# Nanobody design against a plasmid stabilization protein

The target was a plasmid stabilization protein from the Patescibacteria group.

Target sequence: MSWRVFVASSATKFVQRLPRKDATRIKFVLEKELSRDPYAGDIKKLAGEDNVWRRRVGSYRIFFEVYPVFQEVRVFDIERRGSNTY

Starting nanobody, numbered sequentially along the chain: QVQLAESGGGLVQAGGSLRLSCAASGRTFRPDFMGWFRQAPGKERDFVAGIDVAGGRTYYADSVKGRFTITRDNYKNTLYLQMDSLKPEDTAVYYCKGPFQIEETNVFIEVWGQGTLVTVSS

Nothing was tested at the bench, so every structure and every change in binding is a computed prediction.

Step 1. Once p.Ile102Thr + p.Asn106Asp was adopted, the binder was predicted to hold the target far more loosely. In its CDR3 loop, Ile102 had grazed target Glu31, and Asn106 had made a backbone hydrogen bond with target Val5. The variant had no reliable pose. A new negative charge near Glu31 may have been unwelcome, but either replacement could have been responsible.

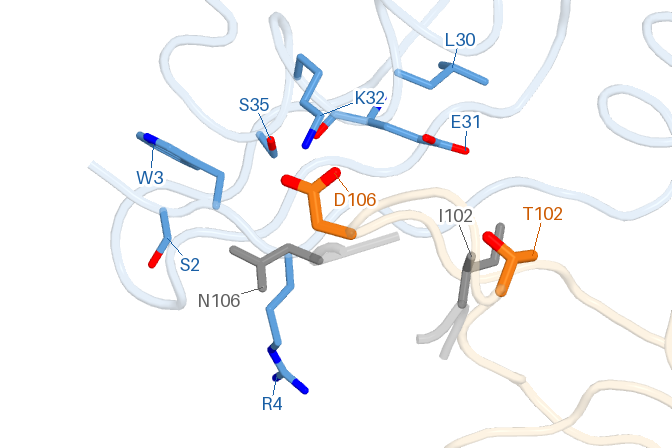
The p.Ile102Thr + p.Asn106Asp variant overlaid on the earlier pose near target Arg4 and Glu31, with old side chains gray, new ones orange and target residues blue. Dashes in these pictures mark polar contacts in a single prediction; the text counts only contacts that most of the models share.

Step 2. Predicted binding after p.Ile102Val + p.Phe108Leu: greatly reduced. Binder Phe108 had rested against target Arg4 and Phe6 while its backbone paired with Val5 and Val7. No convincing complex formed, perhaps because leucine lacked the flat ring face, though the shorter side chain at 102 might also have mattered.

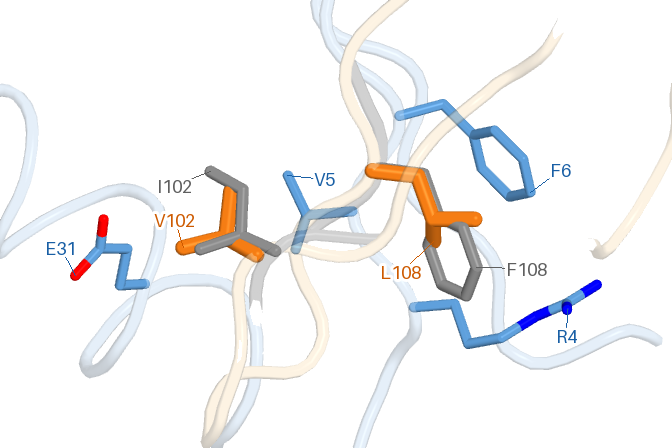
Close-up of p.Ile102Val + p.Phe108Leu with target Arg4, Phe6 and Glu31.

Step 3. Introducing p.Asp32Tyr + p.Pro99Leu raised the predicted affinity. In CDR1, Asp32 had only brushed target Arg4 and Phe6, whereas tyrosine hydrogen-bonded to the first and packed against the second. In CDR3, Leu99 kept proline's contact with Phe6. Fuller coverage of that ring plausibly helped, and the pair became the best design so far.

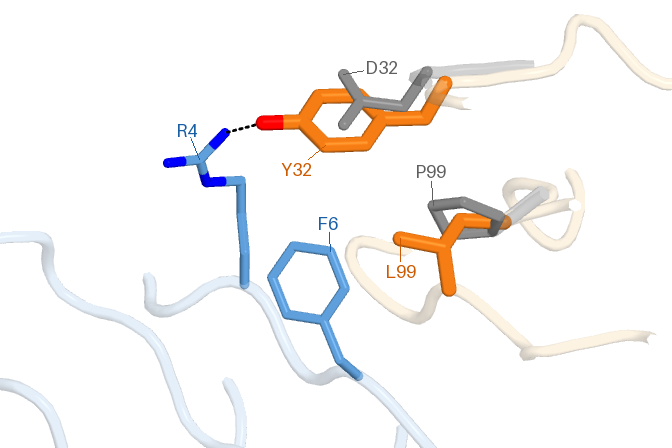
Close-up of p.Asp32Tyr + p.Pro99Leu with target Arg4 and Phe6.

Step 4. Following p.Ile102Pro + p.Glu110Pro, the binder was expected to bind far more weakly. Its Glu110 had lain against target Ala8 and Ser9, hydrogen-bonding to the backbones of Val7 and Ser9. Proline has no amide hydrogen and restricts the chain, so two of them may have disrupted the loop's fit. No dependable pose remained.

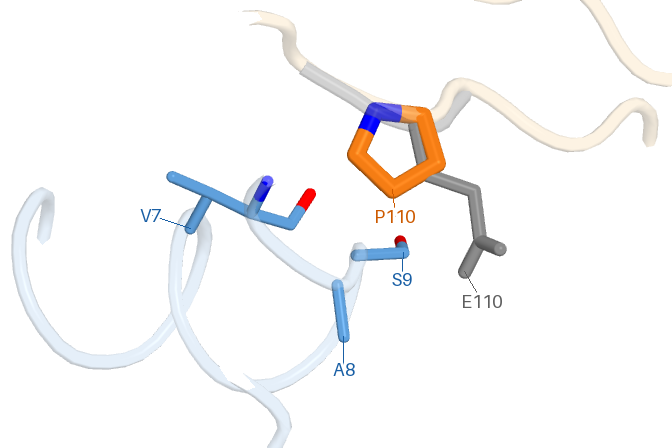
The p.Glu110Pro replacement overlaid on the earlier pose beside target Val7, Ala8 and Ser9.

Step 5. Once p.Leu99Tyr + p.Phe108Tyr was adopted, the modelled binder held the target far more tightly. Binder Tyr99 still packed against target Phe6, Tyr108 kept all of phenylalanine's contacts, and Tyr32 lost its hydrogen bond to Arg4. The contacts alone did not explain the gain, although an aromatic ring at 99 might fit Phe6 better. This became the best design so far.

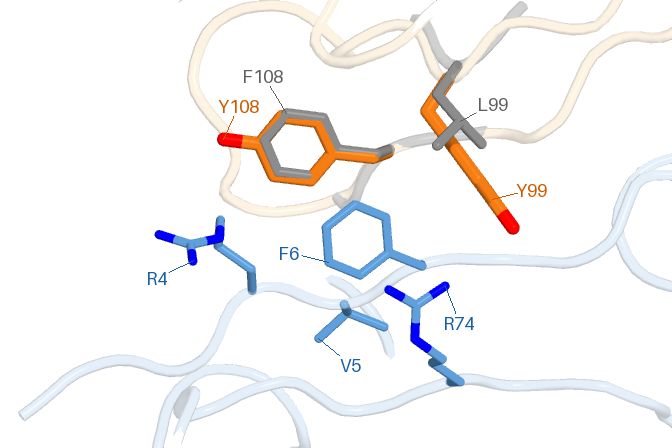
Close-up of p.Leu99Tyr + p.Phe108Tyr with target Arg4, Phe6 and Arg74.

Step 6. Predicted binding after p.Pro31Ala + p.Gly55Ser: essentially unchanged. These binder positions, in CDR1 and CDR2, had no lasting contact with the target before or after, which probably explained the indifference. Neither replacement was kept.

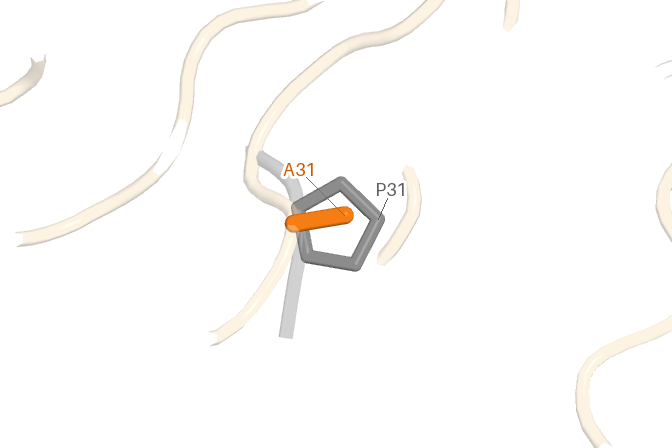
Close-up of p.Pro31Ala, with no target residue near enough to draw.

Step 7. Introducing p.Arg57Ser + p.Glu104Gly left the predicted affinity about where it was. Two charged side chains disappeared, from CDR2 and CDR3, but neither they nor their successors engaged the target steadily. The design from step 5 stayed.

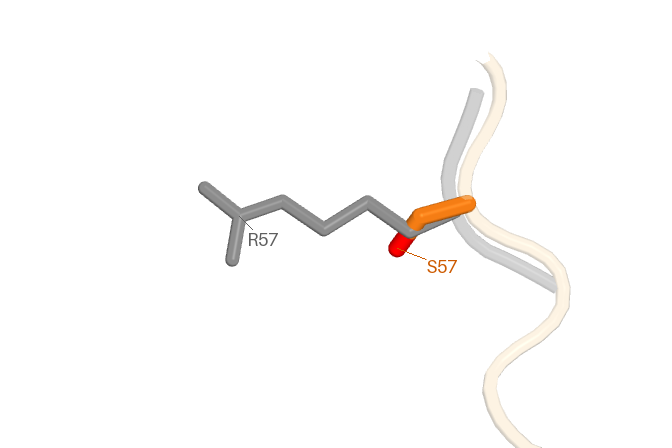
Close-up of p.Arg57Ser, with no target residue within drawing range.

Step 8. Following p.Tyr99Arg + p.Ile102Val, the binder was predicted to bind far more weakly, and it could not be placed with confidence. Arginine removed a ring from target Phe6 and may have brought positive charge too near target Arg74. However, Ile102, with its light touch on Glu31, had also changed.

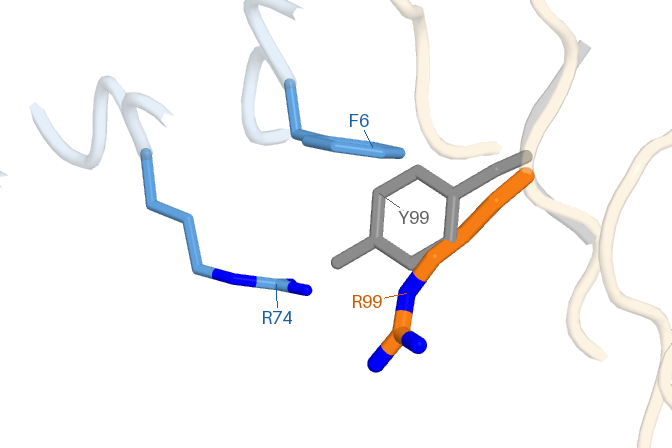
The p.Tyr99Arg replacement overlaid on the earlier pose beside target Phe6 and Arg74.

Step 9. Once p.Tyr32His + p.Asn106Phe was adopted, the computed grip on the target became far looser. Binder His32 still touched target Arg4 and Phe6. Phe106 kept the backbone bond to Val5, but traded asparagine's hydrogen bond to Ser2 for packing against Ser2 and Ser35. A bulky hydrophobic ring may have suited those serines poorly, though histidine could have shared the blame.

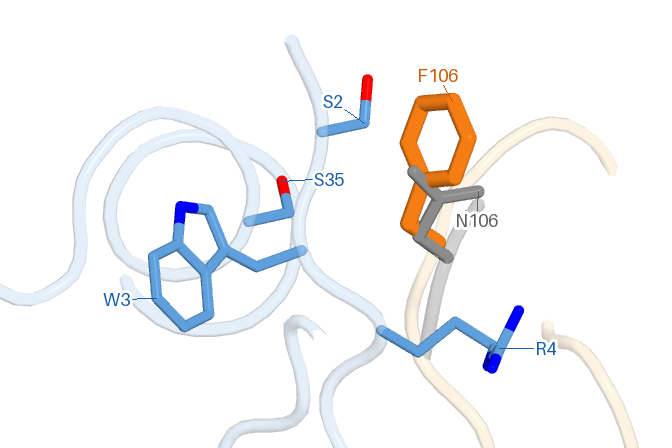
Close-up of p.Asn106Phe with target Ser2, Trp3, Arg4 and Ser35.

Step 10. Predicted binding after p.Thr105His + p.Ile109Tyr: reduced. Binder His105 kept threonine's contact with target Glu31 and reached Lys32. Tyr109 packed against Val7 and Thr12, which isoleucine had only skimmed, and hydrogen-bonded to Glu31. Elsewhere, binder Asn106 gained contact with Arg4, but Val107 lost Leu30. The larger residues may have nudged the loop out of place, despite their extra contacts.

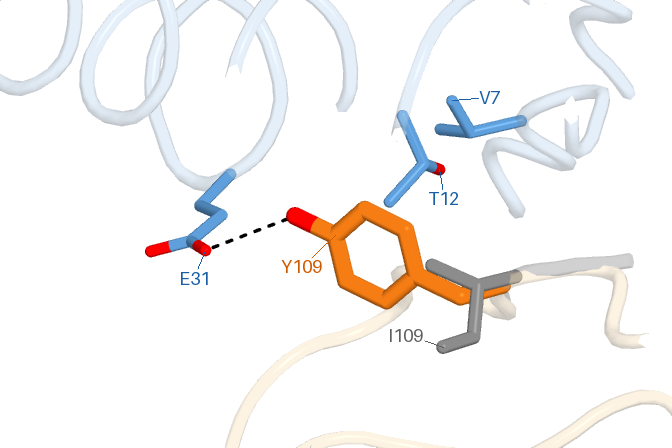
Close-up of p.Ile109Tyr with target Val7, Thr12 and Glu31.

Step 11. Introducing p.Tyr32Leu + p.Glu110Ser sharply lowered the predicted affinity and left no trustworthy pose. The binder gave up a ring against target Arg4 and Phe6, and a long side chain beside Ala8 and Ser9. Serine could still have made backbone bonds, so lost side-chain contacts at either site seemed a plausible cause.

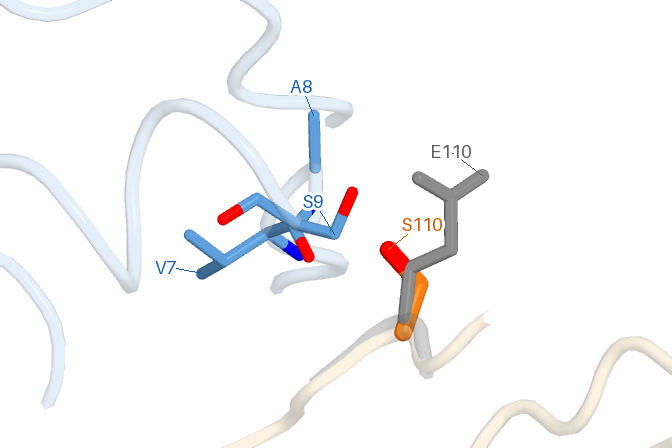
The p.Glu110Ser replacement overlaid on the earlier pose beside target Val7, Ala8 and Ser9.

Step 12. Following p.Tyr32Leu + p.Val107Gly, the binder was expected to bind far more weakly, again without a settled pose. Besides losing Tyr32's ring, it lost the valine that had packed against Leu30 and Glu31 on a target helix. Glycine probably left a gap and loosened the loop, though Leu32 was common to this step and the previous one.

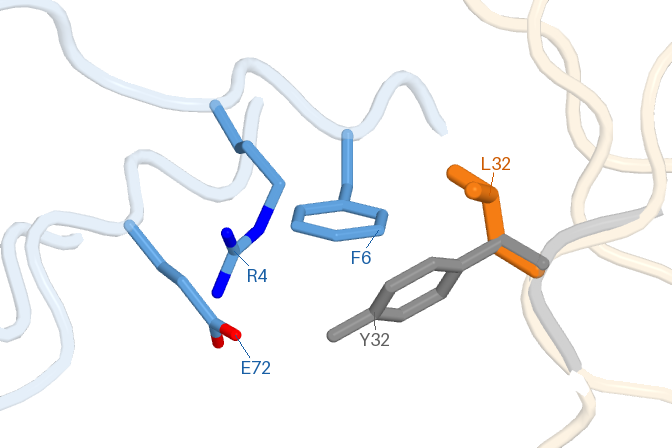
The p.Tyr32Leu replacement overlaid on the earlier pose beside target Arg4, Phe6 and Glu72.

Step 13. Once p.Tyr32Asp + p.Tyr99Leu was adopted, the binder was predicted to hold the target far more loosely. Its Leu99 still met target Phe6, but Asp32 kept neither of tyrosine's contacts, and Glu110 lost its hydrogen bond to Ser9. Removing two rings from around Phe6 may have weakened the whole interface.

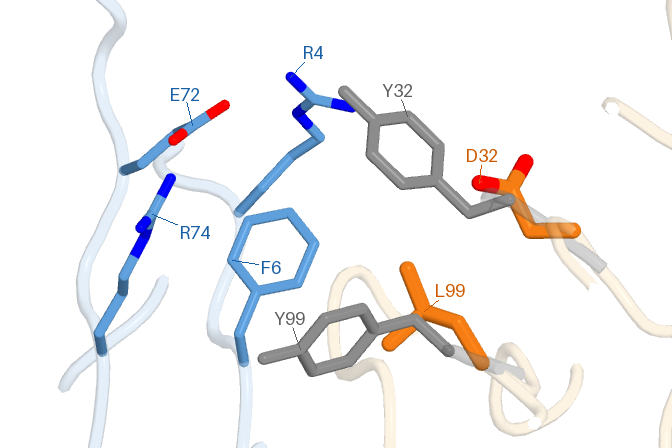
Close-up of p.Tyr32Asp + p.Tyr99Leu with target Arg4, Phe6, Glu72 and Arg74.

Step 14. Predicted binding after p.Tyr32Asp + p.Tyr108Phe: about the same. This time binder Asp32 formed a salt bridge with target Arg4 and touched Phe6, while Phe108 preserved Tyr108's contacts. The variant was not kept, but it was instructive. It differed from the starting nanobody only by Tyr99, which therefore seemed sufficient for most of the predicted gain.

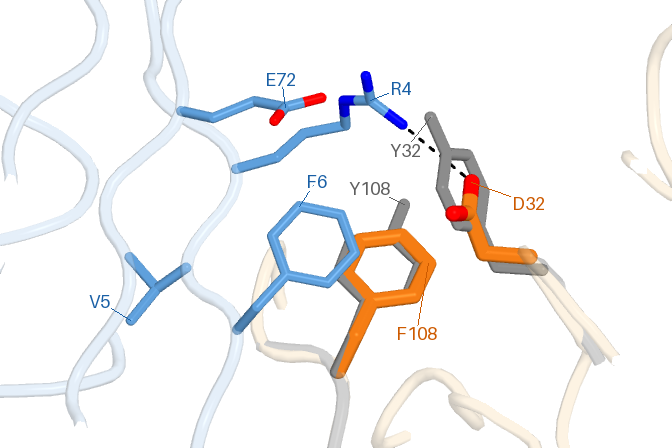
Close-up of p.Tyr32Asp + p.Tyr108Phe with target Arg4, Val5, Phe6 and Glu72.

Step 15. Introducing p.Tyr99Asp + p.Tyr108Met lowered the predicted affinity. Binder Asp99 still touched target Phe6, and Met108 retained both the packing and the backbone bonds, but Val107 slipped off Leu30. The new side chains apparently reached the same partners less effectively than the rings had.

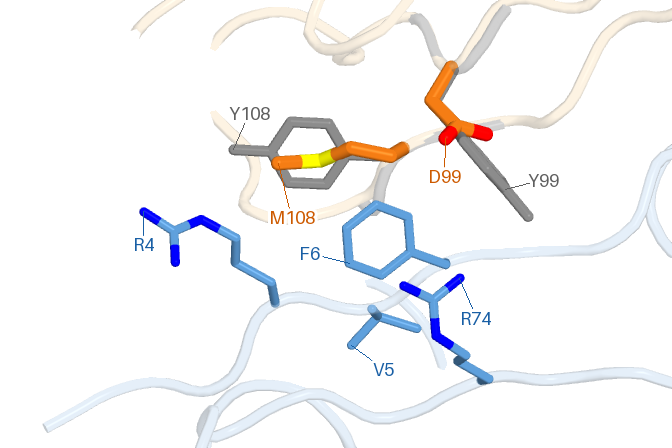
Close-up of p.Tyr99Asp + p.Tyr108Met with target Arg4, Phe6 and Arg74.

Step 16. Following p.Tyr32Gly + p.Tyr99Leu, modelled binding was far weaker, and no credible complex emerged. Both binder tyrosines had packed against target Phe6. Glycine could offer neither a ring nor a salt bridge to Arg4, and leucine probably covered Phe6 less well.

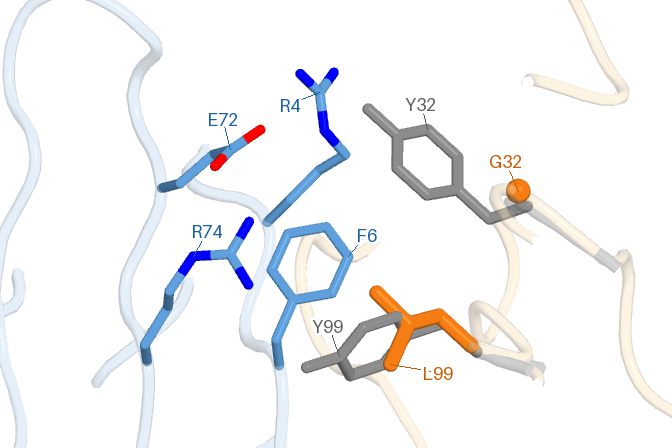
The p.Tyr32Gly + p.Tyr99Leu variant overlaid on the earlier pose beside target Arg4 and Phe6.

Step 17. Once p.Tyr99Arg + p.Thr105Asn was adopted, the binder was expected to hold the target far more loosely, with its position unresolved. Its Tyr99 had packed against target Phe6, and Thr105 against Glu31. The resemblance to step 8 cast suspicion on Arg99, although it was never tried alone.

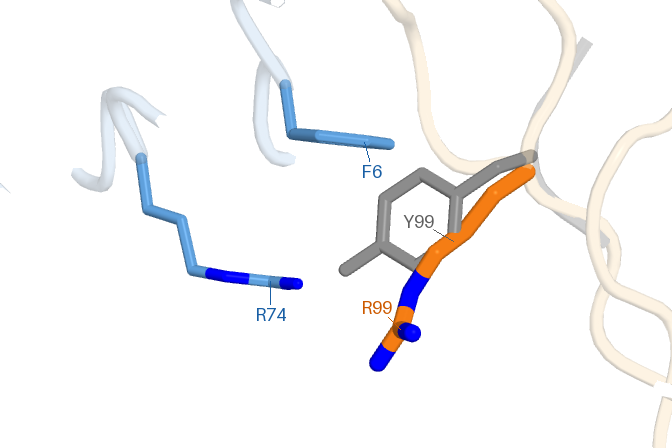
The p.Tyr99Arg replacement overlaid on the earlier pose near target Phe6 and Arg74.

Step 18. Predicted binding after p.Asn106Ser + p.Glu110Gly: greatly reduced, with no reliable pose. These binder residues had secured opposite ends of the paired backbone, Asn106 at target Ser2 and Val5, and Glu110 from Val7 to Ser9. Shortening both may have let that pairing fray.

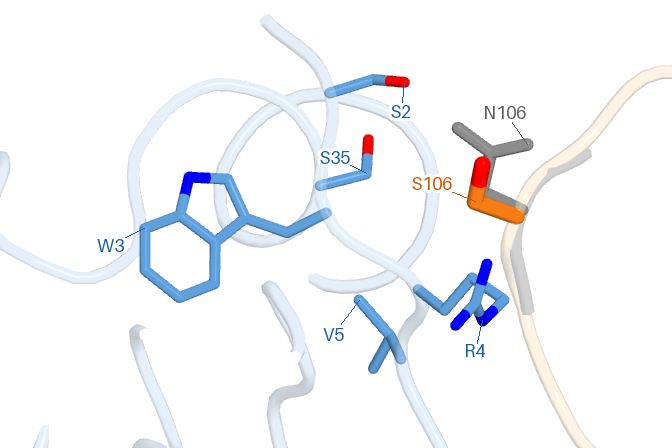
The p.Asn106Ser replacement overlaid on the earlier pose beside target Ser2, Val5 and Ser35.

The best design overall came from step 5 and carried p.Asp32Tyr + p.Pro99Tyr + p.Phe108Tyr. It had a confidently modelled interface and was predicted to bind far better than the starting nanobody.

Final sequence: QVQLAESGGGLVQAGGSLRLSCAASGRTFRPYFMGWFRQAPGKERDFVAGIDVAGGRTYYADSVKGRFTITRDNYKNTLYLQMDSLKPEDTAVYYCKGYFQIEETNVYIEVWGQGTLVTVSS

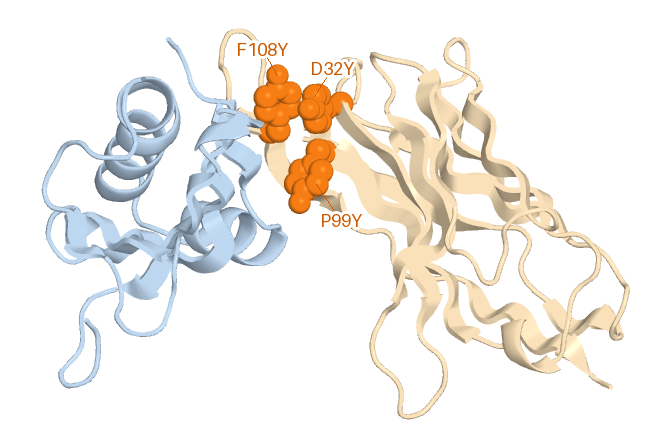
The final complex, with the target pale blue, the binder pale orange and side chains that differ from the start as orange spheres.

The predictions favored a CDR3 that paired with the target's strand, through the backbones of binder residues 106, 108 and 110 against Val5 and Val7, and aromatic side chains around target Phe6. Tyrosine at binder position 99 had the strongest support. With it present, either tyrosine or phenylalanine served at 108, and position 32 could meet target Arg4 with a tyrosine ring or an aspartate charge.

Around that core, the models favored keeping polar Asn106 by target Ser2, Glu110 along Ala8 and Ser9, and compact Thr105 and Val107 against the helix bearing Leu30 and Glu31. Binder positions 31, 55, 57 and 104 tolerated the replacements tried. The things to avoid were non-aromatic residues at 99 or 108, added bulk at 105, 106 and 109, and glycine or proline in place of contacting residues. Every variant that altered Ile102 also lost its pose, despite that residue's slight contact. Because all replacements came in pairs, these cautions remained inferences about individual positions.